This document covers a nanobody (VHH) aimed at an ESAT-6-like protein from Eubacteriales; numbering runs sequentially along each chain.

Target sequence: MSAFSVTASQLRKKAEDLTNLNSRLKNEIGTLEGYENQLASMWEGQAQAAFRNAFNNDKGQMNAFATAIDQYVTALLNIAAKYEQAEQKNQEIASSRTYK

Starting binder sequence: QVQLQESGGGLVQAGGSLRLSCAASGTTISDYTTGWYRQAPGKEREFVATIFRSGSTNYADSVKGRFTISRDNAKNTVYLQMNSLKPEDTAVYYCAVLDLDYPGRNYWGQGTQVTVSS

This is the structural model for those sequences.
């Protein structure tokens, strides 16, 4: 196993781990929205409106973070592919040379 | 022995659609992370889309919203639906079956050509 092959595998494993964690985060954002809706039924007026507005802003920030994590996963997978391609080129170069 | 056979490539006009298929034999694709990669002439191989063992997906930014990866476990096949194709999507597309726990057991198809004309 070459150094590039190990590196590509490590990057892809981290990408899988991040995707699984990000799926949990997205699910928890949905759970928090459910709790916010339940709390809204318990009070009225301008305080309720202010709370909903603050929560919607916080939800937007959490969704943006989840999107950024998906972008990290994409970058890791692309880097892993480049490492694997570089290893393939090195193997082709090595096999085309004879050194006695 | 594991074999991957890509199909569905071809020539298509910009704005058109293609569906790539990767039929696997000798392994069960639901046990592995699977995906699509592409390589244009003179360029490095780049990531396009993946479907992880869990069913979660990830896409390169350049294809997000236009391409959809899926798998059919009963047919042991992974698909790439490509919509709104652009000339920049022209490449050889490779299917990959990746064992993230045992890196020496990654498998690649021979590739299928996709050509998008303006």
């Amino acid at each position: 196993m070459s150094a590039f092959s190990v590196t590509a595998s490590q990057l892809r494993k981290k990408a899988e781990d991040l995707t699984n964690l990000n799926s949990r985060l997205k699910n928890e954002i949905g759970t928090l929205e459910g709790y916010e809706n339940q709390l809204a039924s318990m009070w009225e007026g301008q305080a309720q409106a202010a709370f909903r507005n603050a929560f919607n802003n916080d939800k937007g920030q959490m969704n943006a973070f989840a999107t950024a994590i998906d972008q990290y996963v994409t970058a890791l997978l692309n880097i892993a592919a480049k490492y694997e391609q570089a290893e393939q080129k090195n193997q082709e170069i090595a096999s085309s040379r004879t050194y006695k | 022995q594991v074999q991957l056979q890509e199909s569905g490539g071809g020539l298509v006009q910009a704005g058109g659609s293609l569906r790539l298929s990767c039929a696997a034999s000798g392994t069960t694709i639901s046990d592995y992370t699977t995906g699509w990669y592409r390589q244009a002439p003179g360029k490095e191989r780049e990531f396009v889309a993946t479907i992880f063992r869990s069913g979660s997906t990830n896409y390169a930014d350049s294809v997000k919203g236009r391409f959809t990866i899926s798998r059919d476990n009963a047919k042991n096949t992974v698909y790439l639906q490509m919509n709104s194709l652009k000339p920049e999507d022209t490449a050889v597309y490779y299917c990959a079956v990746l064992d993230l726990d045992y890196p020496g057991r990654n498998y690649w198809g021979q590739g299928t050509q996709v050509t998008v004309s303006s």

Everything said here about structure and binding was computed, and none of it was measured.

## Candidate 1: Ser56Ala and Asn58Phe

Both mutations fell in CDR2, the binder's second variable loop. Ser56Ala removed a small hydroxyl, and Asn58Phe exchanged a polar amide for an aromatic ring. What the old residues touched could not be said, because the starting design had no reliable predicted placement on the target.

Predicted binding verdict, Ser56Ala and Asn58Phe in the binder: improved. Both were carried forward. A dependable placement now appeared, with Phe58 packed against the target's Thr19, Asp70, Val73, Thr74 and Leu77, while Ala56 only grazed Thr19 and Asn20. The broad contact of the nonpolar ring probably helped, although the two changes were not separated.

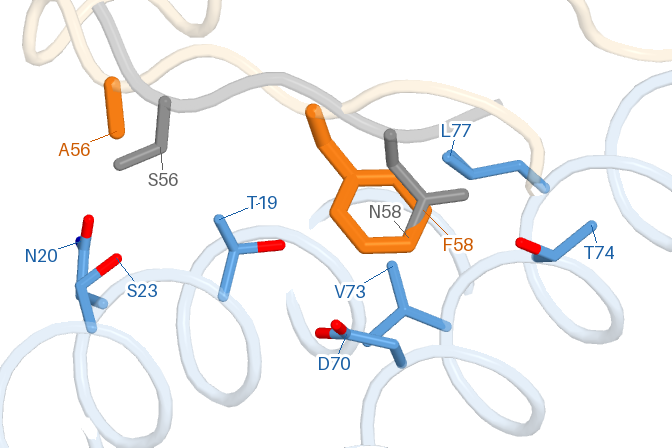
Close-up of Asn58Phe and Ser56Ala, with the old side chains in gray, the new ones in orange and the target's residues, including Thr19, Asp70, Val73 and Leu77, in blue. Here and below, any dashes link polar atoms that lie close in one sampled model; the text goes by what most predictions agree on, which may be fewer bonds.

## Candidate 2: Ala56Ser and Phe58Tyr

The next candidate restored serine at 56 and put tyrosine at 58. In the working design, Ala56 made only slight contact with the target's Thr19 and Asn20, whereas Phe58 lay against Thr19, Asp70, Val73, Thr74 and Leu77.

Checked in silico, Ala56Ser with Phe58Tyr looked like a large binder downgrade, so Ala56 and Phe58 were kept. The prediction no longer settled on a trustworthy placement, which leaves the new contacts unknown. Tyrosine is phenylalanine plus a hydroxyl, and that added polarity may have suited this partly greasy patch poorly. The serine could also have contributed.

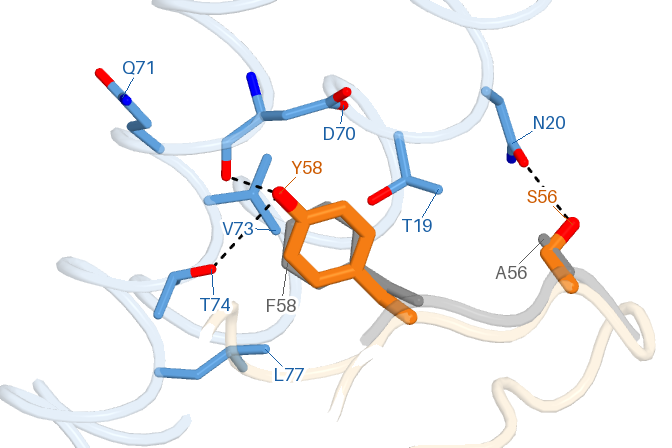
Close-up of Phe58Tyr and Ala56Ser near the target's Thr19, Asn20, Asp70, Val73 and Leu77.

## Candidate 3: Arg53Pro and Phe58Tyr

Here Phe58Tyr was paired with Arg53Pro, also in CDR2. Arg53 had brushed the target's Glu16 without a firm contact; Phe58 still packed on Thr19, Asp70, Val73, Thr74 and Leu77.

For binding to the target, the pair was predicted to be strongly detrimental, and neither mutation was kept. Again no dependable arrangement emerged. Proline removed a positive charge near the acidic Glu16 and is also a rigid residue, so it may have shared the blame with tyrosine. The pairing cannot say how much each one cost.

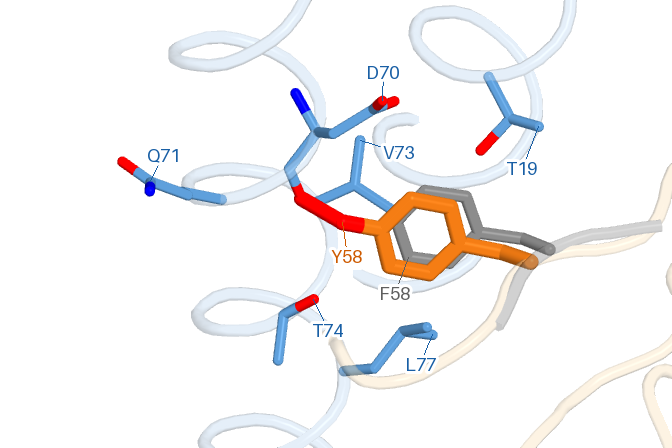
Close-up of Phe58Tyr beside the target's Thr19, Asp70, Val73, Thr74 and Leu77.

## Candidate 4: Asp101Trp

This mutation moved to CDR3, the binder's third variable loop. Asp101 carried a negative charge and formed a salt bridge with the target's Lys13. Tryptophan is large, aromatic and uncharged.

Seemingly, the Asp101Trp variant's predicted affinity for the target, compared with that of the working design, was far lower. Asp101 stayed. The modelled complex lost its reliable placement, so no replacement contact for Trp101 could be named. The likely reason is that tryptophan could not supply the charge that had paired with Lys13.

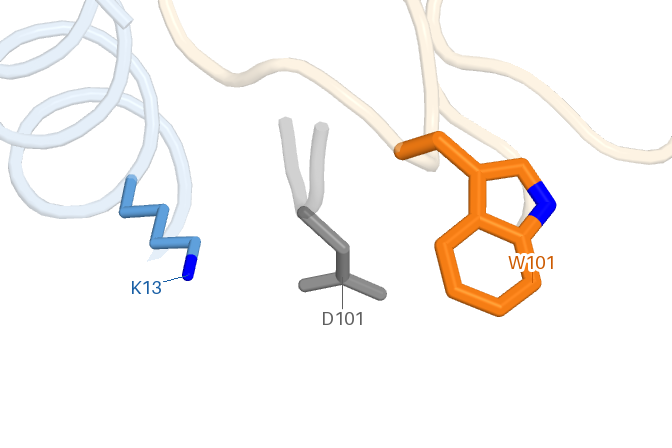
Close-up of Asp101Trp by the target's Lys13, with the variant laid onto the working design's pose.

## Candidate 5: Ser54Gly

Back in CDR2, Ser54 held the target's Glu16 in two ways, with one hydrogen bond from its backbone and another from its side chain. Glycine has no side chain, so only the backbone bond could remain.

Carrying Ser54Gly, the binder was predicted to form an interaction with the target far stronger than that of the working design. Gly54 was carried forward. It kept the backbone hydrogen bond to Glu16 and gave up the other, and elsewhere the backbone of Leu100 lost a hydrogen bond to Lys13. The listed contacts therefore shrank while the prediction rose, and they do not explain the gain.

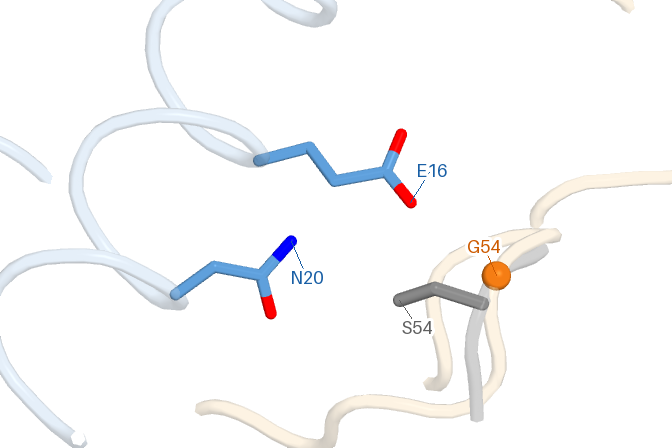
Close-up of Ser54Gly beside the target's Glu16 and Asn20.

## Candidate 6: Phe52Trp and Tyr59Trp

Two CDR2 aromatics were enlarged together. Phe52 packed against the target's Ala15, Glu16 and Thr19, while Tyr59 merely skimmed Thr74.

Predicted binding affinity following Phe52Trp and Tyr59Trp turned out far lower, and both original residues were retained. No believable placement was left from which to read contacts. Tryptophan is still aromatic but bulkier, so crowding is a plausible cause. Phe52 had the fuller contact, yet the data cannot assign the loss to either position.

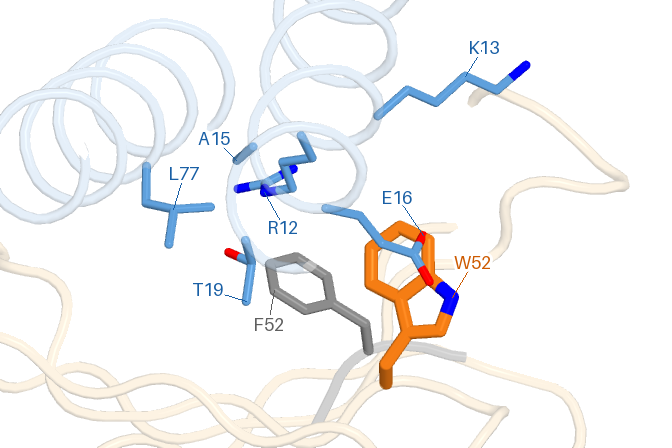
Close-up of Phe52Trp near the target's Ala15, Glu16, Thr19 and Leu77, with the variant laid onto the working design's pose.

## Candidate 7: Phe58Asn

This candidate changed position 58 alone, replacing phenylalanine with the smaller, polar asparagine. Phe58 was packed on the target's Thr19, Asp70, Val73, Thr74 and Leu77.

Predicted binding verdict, Phe58Asn in the binder: much worsened. Phe58 stayed. This time the contacts were readable. The Asn58 side chain hydrogen-bonded to the backbone of Asp70 and to Thr74, and still packed on Val73 and Leu77. Binder residues Gln39 and Arg45 gained hydrogen bonds to Gln85, and Phe47 packed on Thr74. Against that, Gly54 lost its backbone bond to Glu16, Lys64 its salt bridge with Asp70, and Pro103 its packing on Ser5. The new polar contacts probably did not make up for the lost aromatic surface and the contacts lost elsewhere.

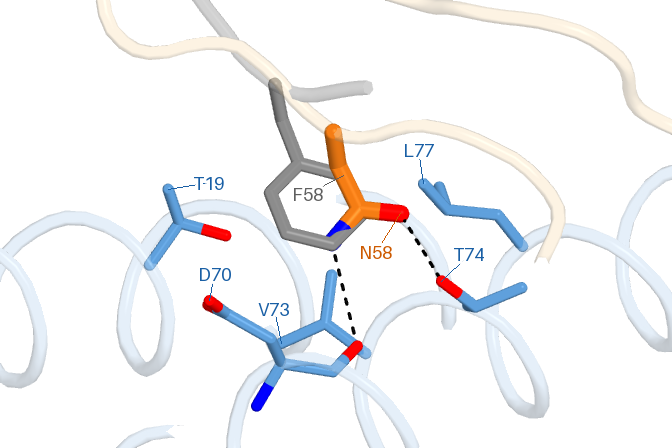
Close-up of Phe58Asn with the target's Thr19, Asp70, Val73, Thr74 and Leu77.

## Candidate 8: Phe58Thr and Leu100Val

Threonine at 58 was combined with valine at 100 in CDR3. Phe58 had its usual packing on the target's Thr19, Asp70, Val73, Thr74 and Leu77. Leu100 packed on Arg12 and Lys13, and its backbone hydrogen-bonded to Ser9.

Checked in silico, Phe58Thr with Leu100Val looked like a severe binder downgrade, and the working design was left unchanged. The model offered no dependable placement. Threonine is much smaller than phenylalanine and partly polar, so it probably could not fill the same space. Valine's share in the loss remained open.

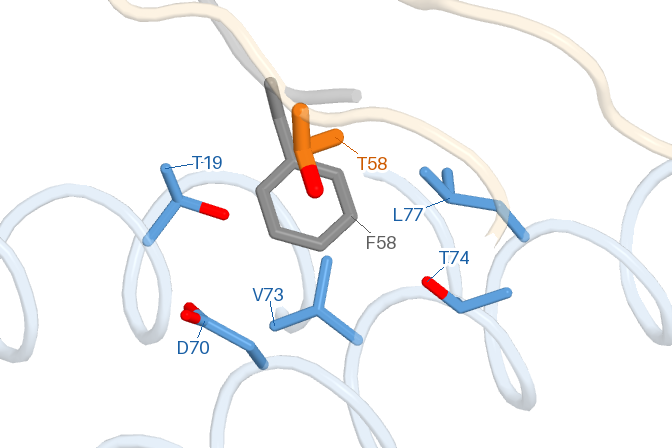
Close-up of Phe58Thr with the target's Thr19, Asp70, Val73, Thr74 and Leu77.

## Candidate 9: Phe52Gln

Phe52 was changed on its own to glutamine, a polar and non-aromatic residue. The phenylalanine had been packed against the target's Ala15, Glu16 and Thr19.

For binding to the target, Phe52Gln was predicted to be strongly detrimental, so Phe52 was kept. The variant had no trustworthy predicted placement, and its contacts stayed unknown. With nothing else altered, the predicted loss belonged to this substitution. The likely cause is the loss of a nonpolar aromatic surface.

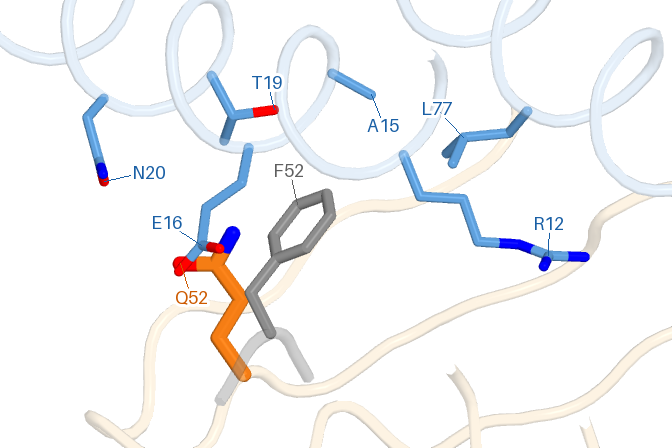
Close-up of Phe52Gln near the target's Ala15, Glu16, Thr19 and Leu77, with the variant laid onto the working design's pose.

## Candidate 10: Thr50Tyr and Asp99Leu

One mutation lay in CDR2 and the other in CDR3. Thr50 was in marginal contact with the target's Leu77, and Asp99 in similarly light contact with Ser9.

Seemingly, the predicted affinity of the Thr50Tyr and Asp99Leu variant for the target, compared with that of the working design, was far lower. Neither mutation was adopted. No reliable arrangement was predicted, and the light original contacts do not explain so large a drop. Tyrosine is much bulkier than threonine and leucine lacks aspartate's charge, but the separate effects were not tested.

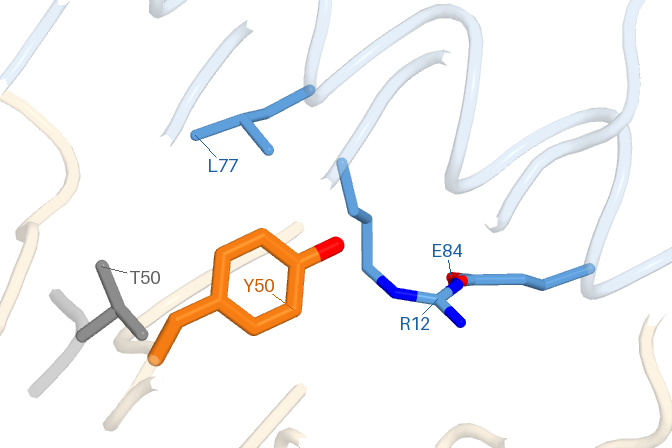
Close-up of Thr50Tyr near the target's Arg12, Leu77 and Glu84.

## Candidate 11: Phe58Leu and Asn106Phe

Leucine at 58 kept a nonpolar side chain but removed the ring. At the same time, Asn106 in CDR3 became phenylalanine. Phe58 packed on the target's Thr19, Asp70, Val73, Thr74 and Leu77, and Asn106 both packed on Glu84 and hydrogen-bonded to it.

Carrying Phe58Leu and Asn106Phe, the binder was predicted to form an interaction with the target far weaker than that of the working design. Phe58 and Asn106 remained. No dependable placement was found. Leucine is smaller and not aromatic, which may have weakened the packing, while Phe106 could not form the side-chain hydrogen bond that asparagine had made.

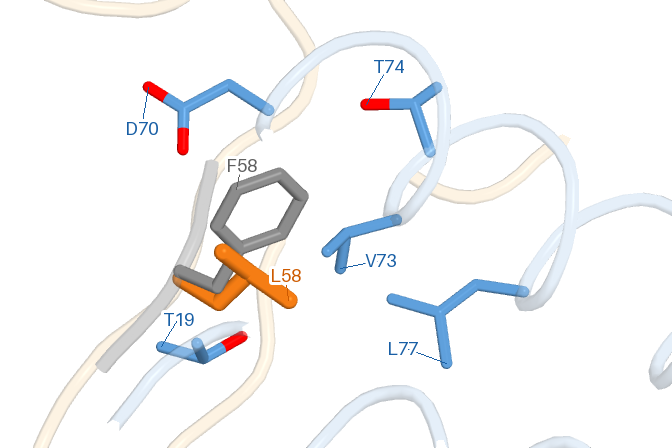
Close-up of Phe58Leu with the target's Thr19, Asp70, Val73, Thr74 and Leu77, the variant laid onto the working design's pose.

## Candidate 12: Leu98Tyr

Leu98, in CDR3, packed on the target's Arg12. Tyrosine brought an aromatic ring and a hydroxyl to the same position.

Predicted binding affinity following Leu98Tyr turned out higher, and Tyr98 joined the working design. It packed on Arg12 and Glu84 and hydrogen-bonded to Arg12. Nearby, Tyr37 of the binder gained hydrogen bonds to Arg12 and to the backbone of Leu77, and also packed on Leu77. In exchange, Asp101 lost its salt bridge with Lys13, Asn106 its hydrogen bond to Glu84, and Trp108 its packing on Glu84. Tyrosine's ability to pack and hydrogen-bond at once probably suited this charged patch.

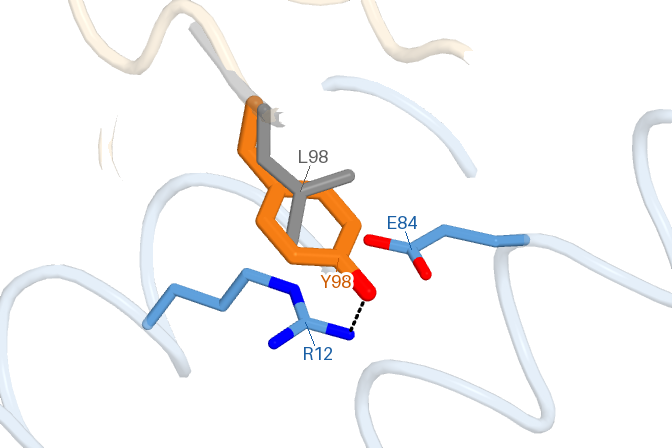
Close-up of Leu98Tyr beside the target's Arg12 and Glu84.

## Candidate 13: Phe58Tyr and Pro103Leu

Tyrosine at 58 was now combined with Pro103Leu in CDR3. Phe58 packed on the target's Thr19, Asp70, Val73, Thr74 and Leu77, and Pro103 on Met1, Ser5, Val6 and Ser9.

Predicted binding verdict, Phe58Tyr and Pro103Leu in the binder: much worsened. Both original residues were kept. The placement was again unreliable. The extra hydroxyl at 58 may have been unwelcome, as in the other tyrosine-bearing candidates, but leucine had also replaced a proline with several contacts, so the loss could not be divided between them.

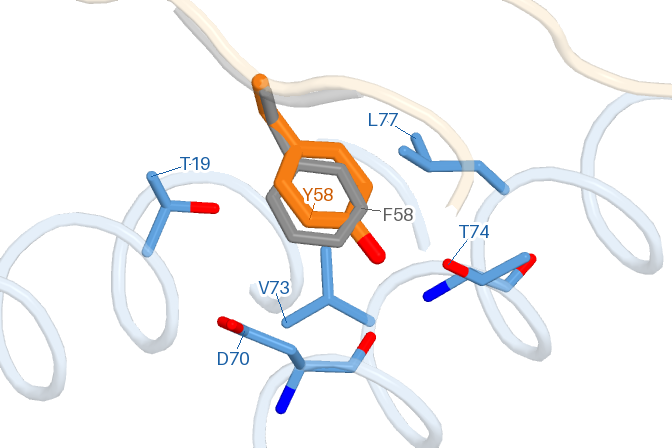
Close-up of Phe58Tyr with the target's Thr19, Asp70, Val73, Thr74 and Leu77, the variant laid onto the working design's pose.

## Candidate 14: Phe58Asn and Tyr98Thr

Two aromatics were replaced by smaller polar residues. Phe58 packed on the target's Thr19, Asp70, Val73, Thr74 and Leu77; Tyr98 packed on Arg12 and Glu84 and hydrogen-bonded to Arg12.

Checked in silico, Phe58Asn with Tyr98Thr looked like a large binder downgrade, and both aromatics stayed. Asn58 hydrogen-bonded to Thr74 and the backbone of Asp70, and packed on Val73, Thr74 and Leu77. Thr98 kept its Arg12 contacts but lost Glu84. Thr33 gained a hydrogen bond to Glu16, and Arg45 gained bonds to Gln85 and Gln88. Tyr37 lost its Leu77 contacts, and Lys64 its salt bridge with Asp70. As before, added polar contacts seemingly failed to replace aromatic packing.

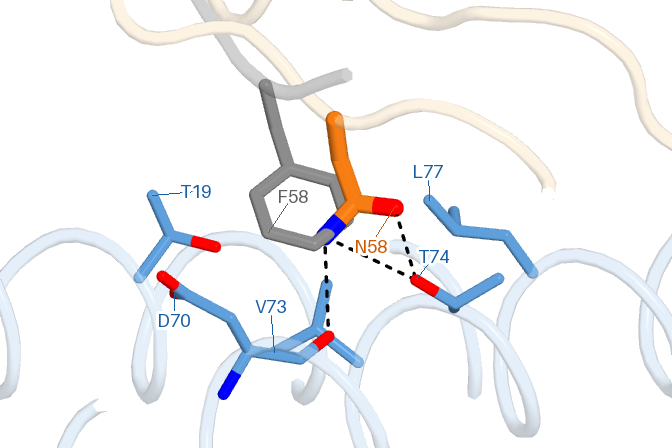
Close-up of Phe58Asn with the target's Thr19, Asp70, Val73, Thr74 and Leu77.

## Candidate 15: Phe52Thr and Phe58His

Both CDR2 phenylalanines were changed together. Phe52 packed on the target's Ala15, Glu16 and Thr19, and Phe58 on Thr19, Asp70, Val73, Thr74 and Leu77.

For binding to the target, the combination was predicted to be strongly detrimental, and both phenylalanines were retained. No confident arrangement survived. Threonine is small and histidine, though aromatic, is polar, so the pair probably gave up much of the nonpolar surface. Their individual costs were not resolved.

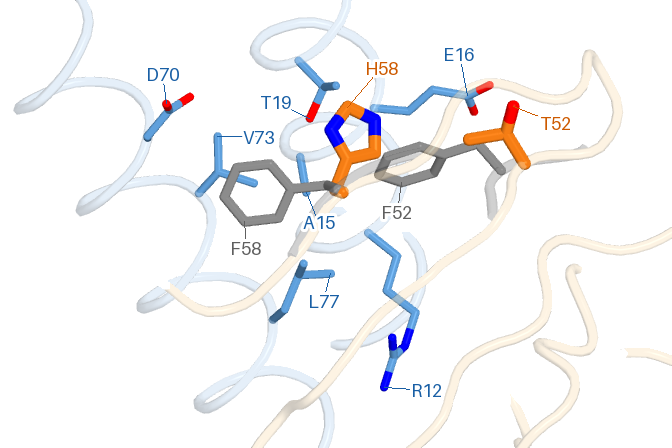
Close-up of Phe58His and Phe52Thr near the target's Ala15, Glu16, Thr19, Asp70, Val73 and Leu77, with the variant laid onto the working design's pose.

## Candidate 16: Leu100Val and Gly104Ala

These were two modest size changes in CDR3. Leu100 packed on the target's Arg12 and Lys13, with backbone hydrogen bonds to Ser9 and Lys13. Gly104 lightly met Met1 and Ser5.

Seemingly, the predicted affinity of the Leu100Val and Gly104Ala variant for the target, compared with that of the working design, was about the same. With no clear gain, Leu100 and Gly104 stayed. Val100 kept the packing and the bond to Ser9 but not the one to Lys13, and Ala104 had no lasting contact. Trp108 gained a hydrogen bond to Glu84, while Tyr98 lost its bond to Arg12 and its packing on Glu84. Valine, also nonpolar, probably preserved enough of leucine's role.

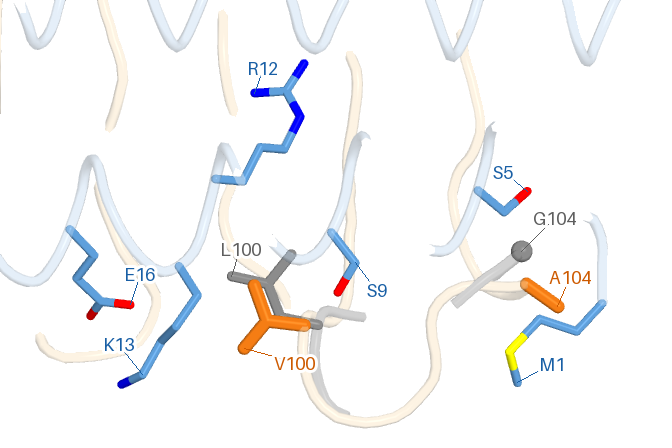
Close-up of Leu100Val and Gly104Ala near the target's Met1, Ser5, Ser9, Arg12 and Lys13.

## Candidate 17: Gly54Trp and Phe58Thr

In CDR2, the smallest residue became the largest while Phe58 became threonine. Gly54 made only light contact with the target's Glu16; Phe58 packed on Thr19, Asp70, Val73, Thr74 and Leu77.

Carrying Gly54Trp and Phe58Thr, the binder was predicted to form an interaction with the target far weaker than that of the working design. Gly54 and Phe58 were kept. The predicted placement was not dependable. Tryptophan may have been too bulky at 54, and threonine too small at 58, but the result does not separate the two.

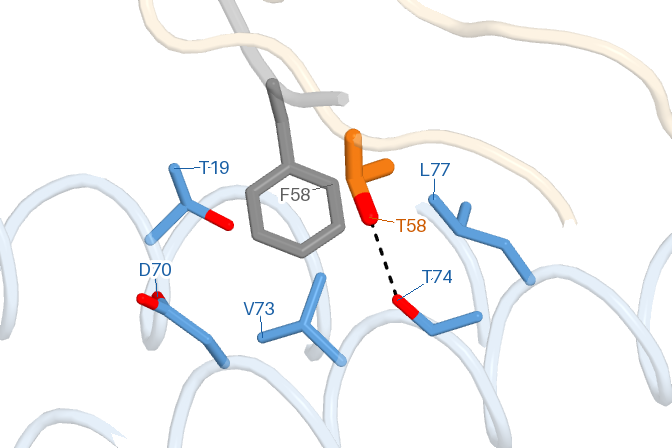
Close-up of Phe58Thr with the target's Thr19, Asp70, Val73, Thr74 and Leu77.

## Candidate 18: Tyr102Ile and Asn106Ala

Both mutations lay in CDR3. Tyr102 had no lasting contact with the target, and Asn106 made only faint contact with Glu84.

Predicted binding affinity following Tyr102Ile and Asn106Ala turned out higher, and both were carried forward. Ile102 just reached Met1, and Ala106 packed on Glu84. Phe52 added packing on Leu77 and Leu100 on Ser9, while Leu100 lost its backbone bond to Ser9 and Pro103 its packing on Ser5 and Val6. The extra packing may have outweighed these losses, but neither mutation can be credited alone.

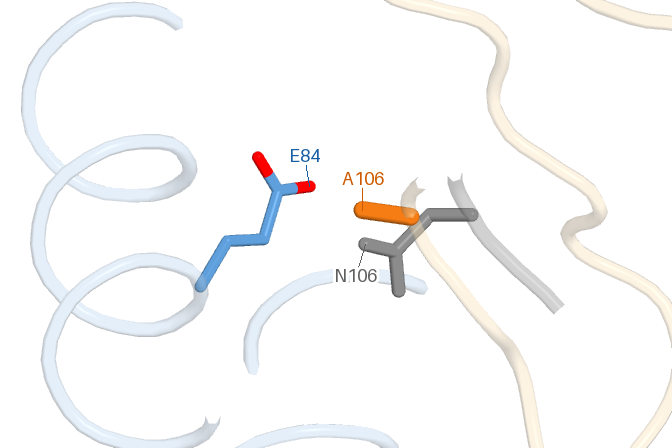
Close-up of Asn106Ala beside the target's Glu84.

## The overall best design

The best design was the last working design, which carried Ser54Gly, Ser56Ala, Asn58Phe, Leu98Tyr, Tyr102Ile and Asn106Ala. It was predicted to bind far better than the starting design, with a confident interface.

Final binder sequence: QVQLQESGGGLVQAGGSLRLSCAASGTTISDYTTGWYRQAPGKEREFVATIFRGGATFYADSVKGRFTISRDNAKNTVYLQMNSLKPEDTAVYYCAVYDLDIPGRAYWGQGTQVTVSS

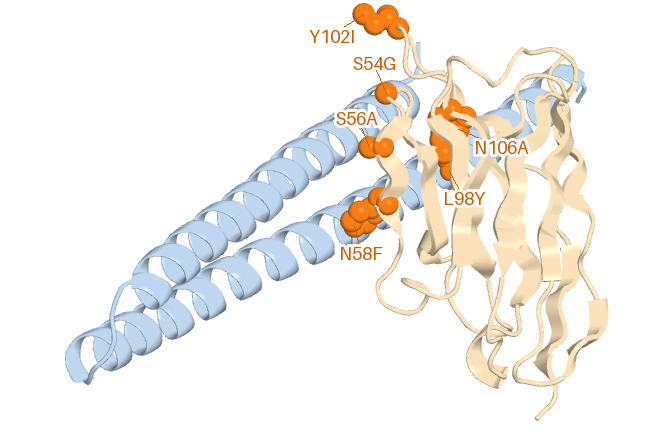
The whole final complex, with the target in pale blue, the binder in pale orange and the side chains that differ from the start shown as orange spheres.

## What this target wants from a binder

The predictions favored two phenylalanines in CDR2. Phe58 covered the target's Thr19, Asp70, Val73, Thr74 and Leu77, and every replacement tried there fared far worse, though only asparagine was tested alone. Phe52 covered Ala15, Glu16, Thr19 and Leu77; glutamine failed there alone, and tryptophan and threonine failed in combinations. Polar replacements at either position were best avoided, even when they could form hydrogen bonds.

Between them, glycine was favored over serine at 54, for reasons the contacts did not show. Tryptophan there appeared only in a failing pair. Alanine at 56 came in with Phe58, so its own value stayed uncertain.

In CDR3, the predictions favored tyrosine at 98, which could pack on and hydrogen-bond to Arg12 while also meeting Glu84. A nonpolar residue suited 100, beside Arg12 and Lys13: leucine was kept, and valine was tolerated in one pair but not in another that also changed Phe58. Alanine at 106 and isoleucine at 102 helped as a pair. Tryptophan at 101 was to be avoided, although Asp101's salt bridge with Lys13 was not essential, since it disappeared when Tyr98 improved the prediction.

The framework contributed too. Tyr37 reached Arg12, Leu77 and Ala81, Phe47 met Leu77 and Asn78, and Glu44 paired with the target's Lys82. Lys64 ended near the target's Lys26, a like-charge approach that is generally unfavorable. Overall, the predictions favored nonpolar aromatic packing at the center of the site, with polar and charged contacts supporting it rather than replacing it.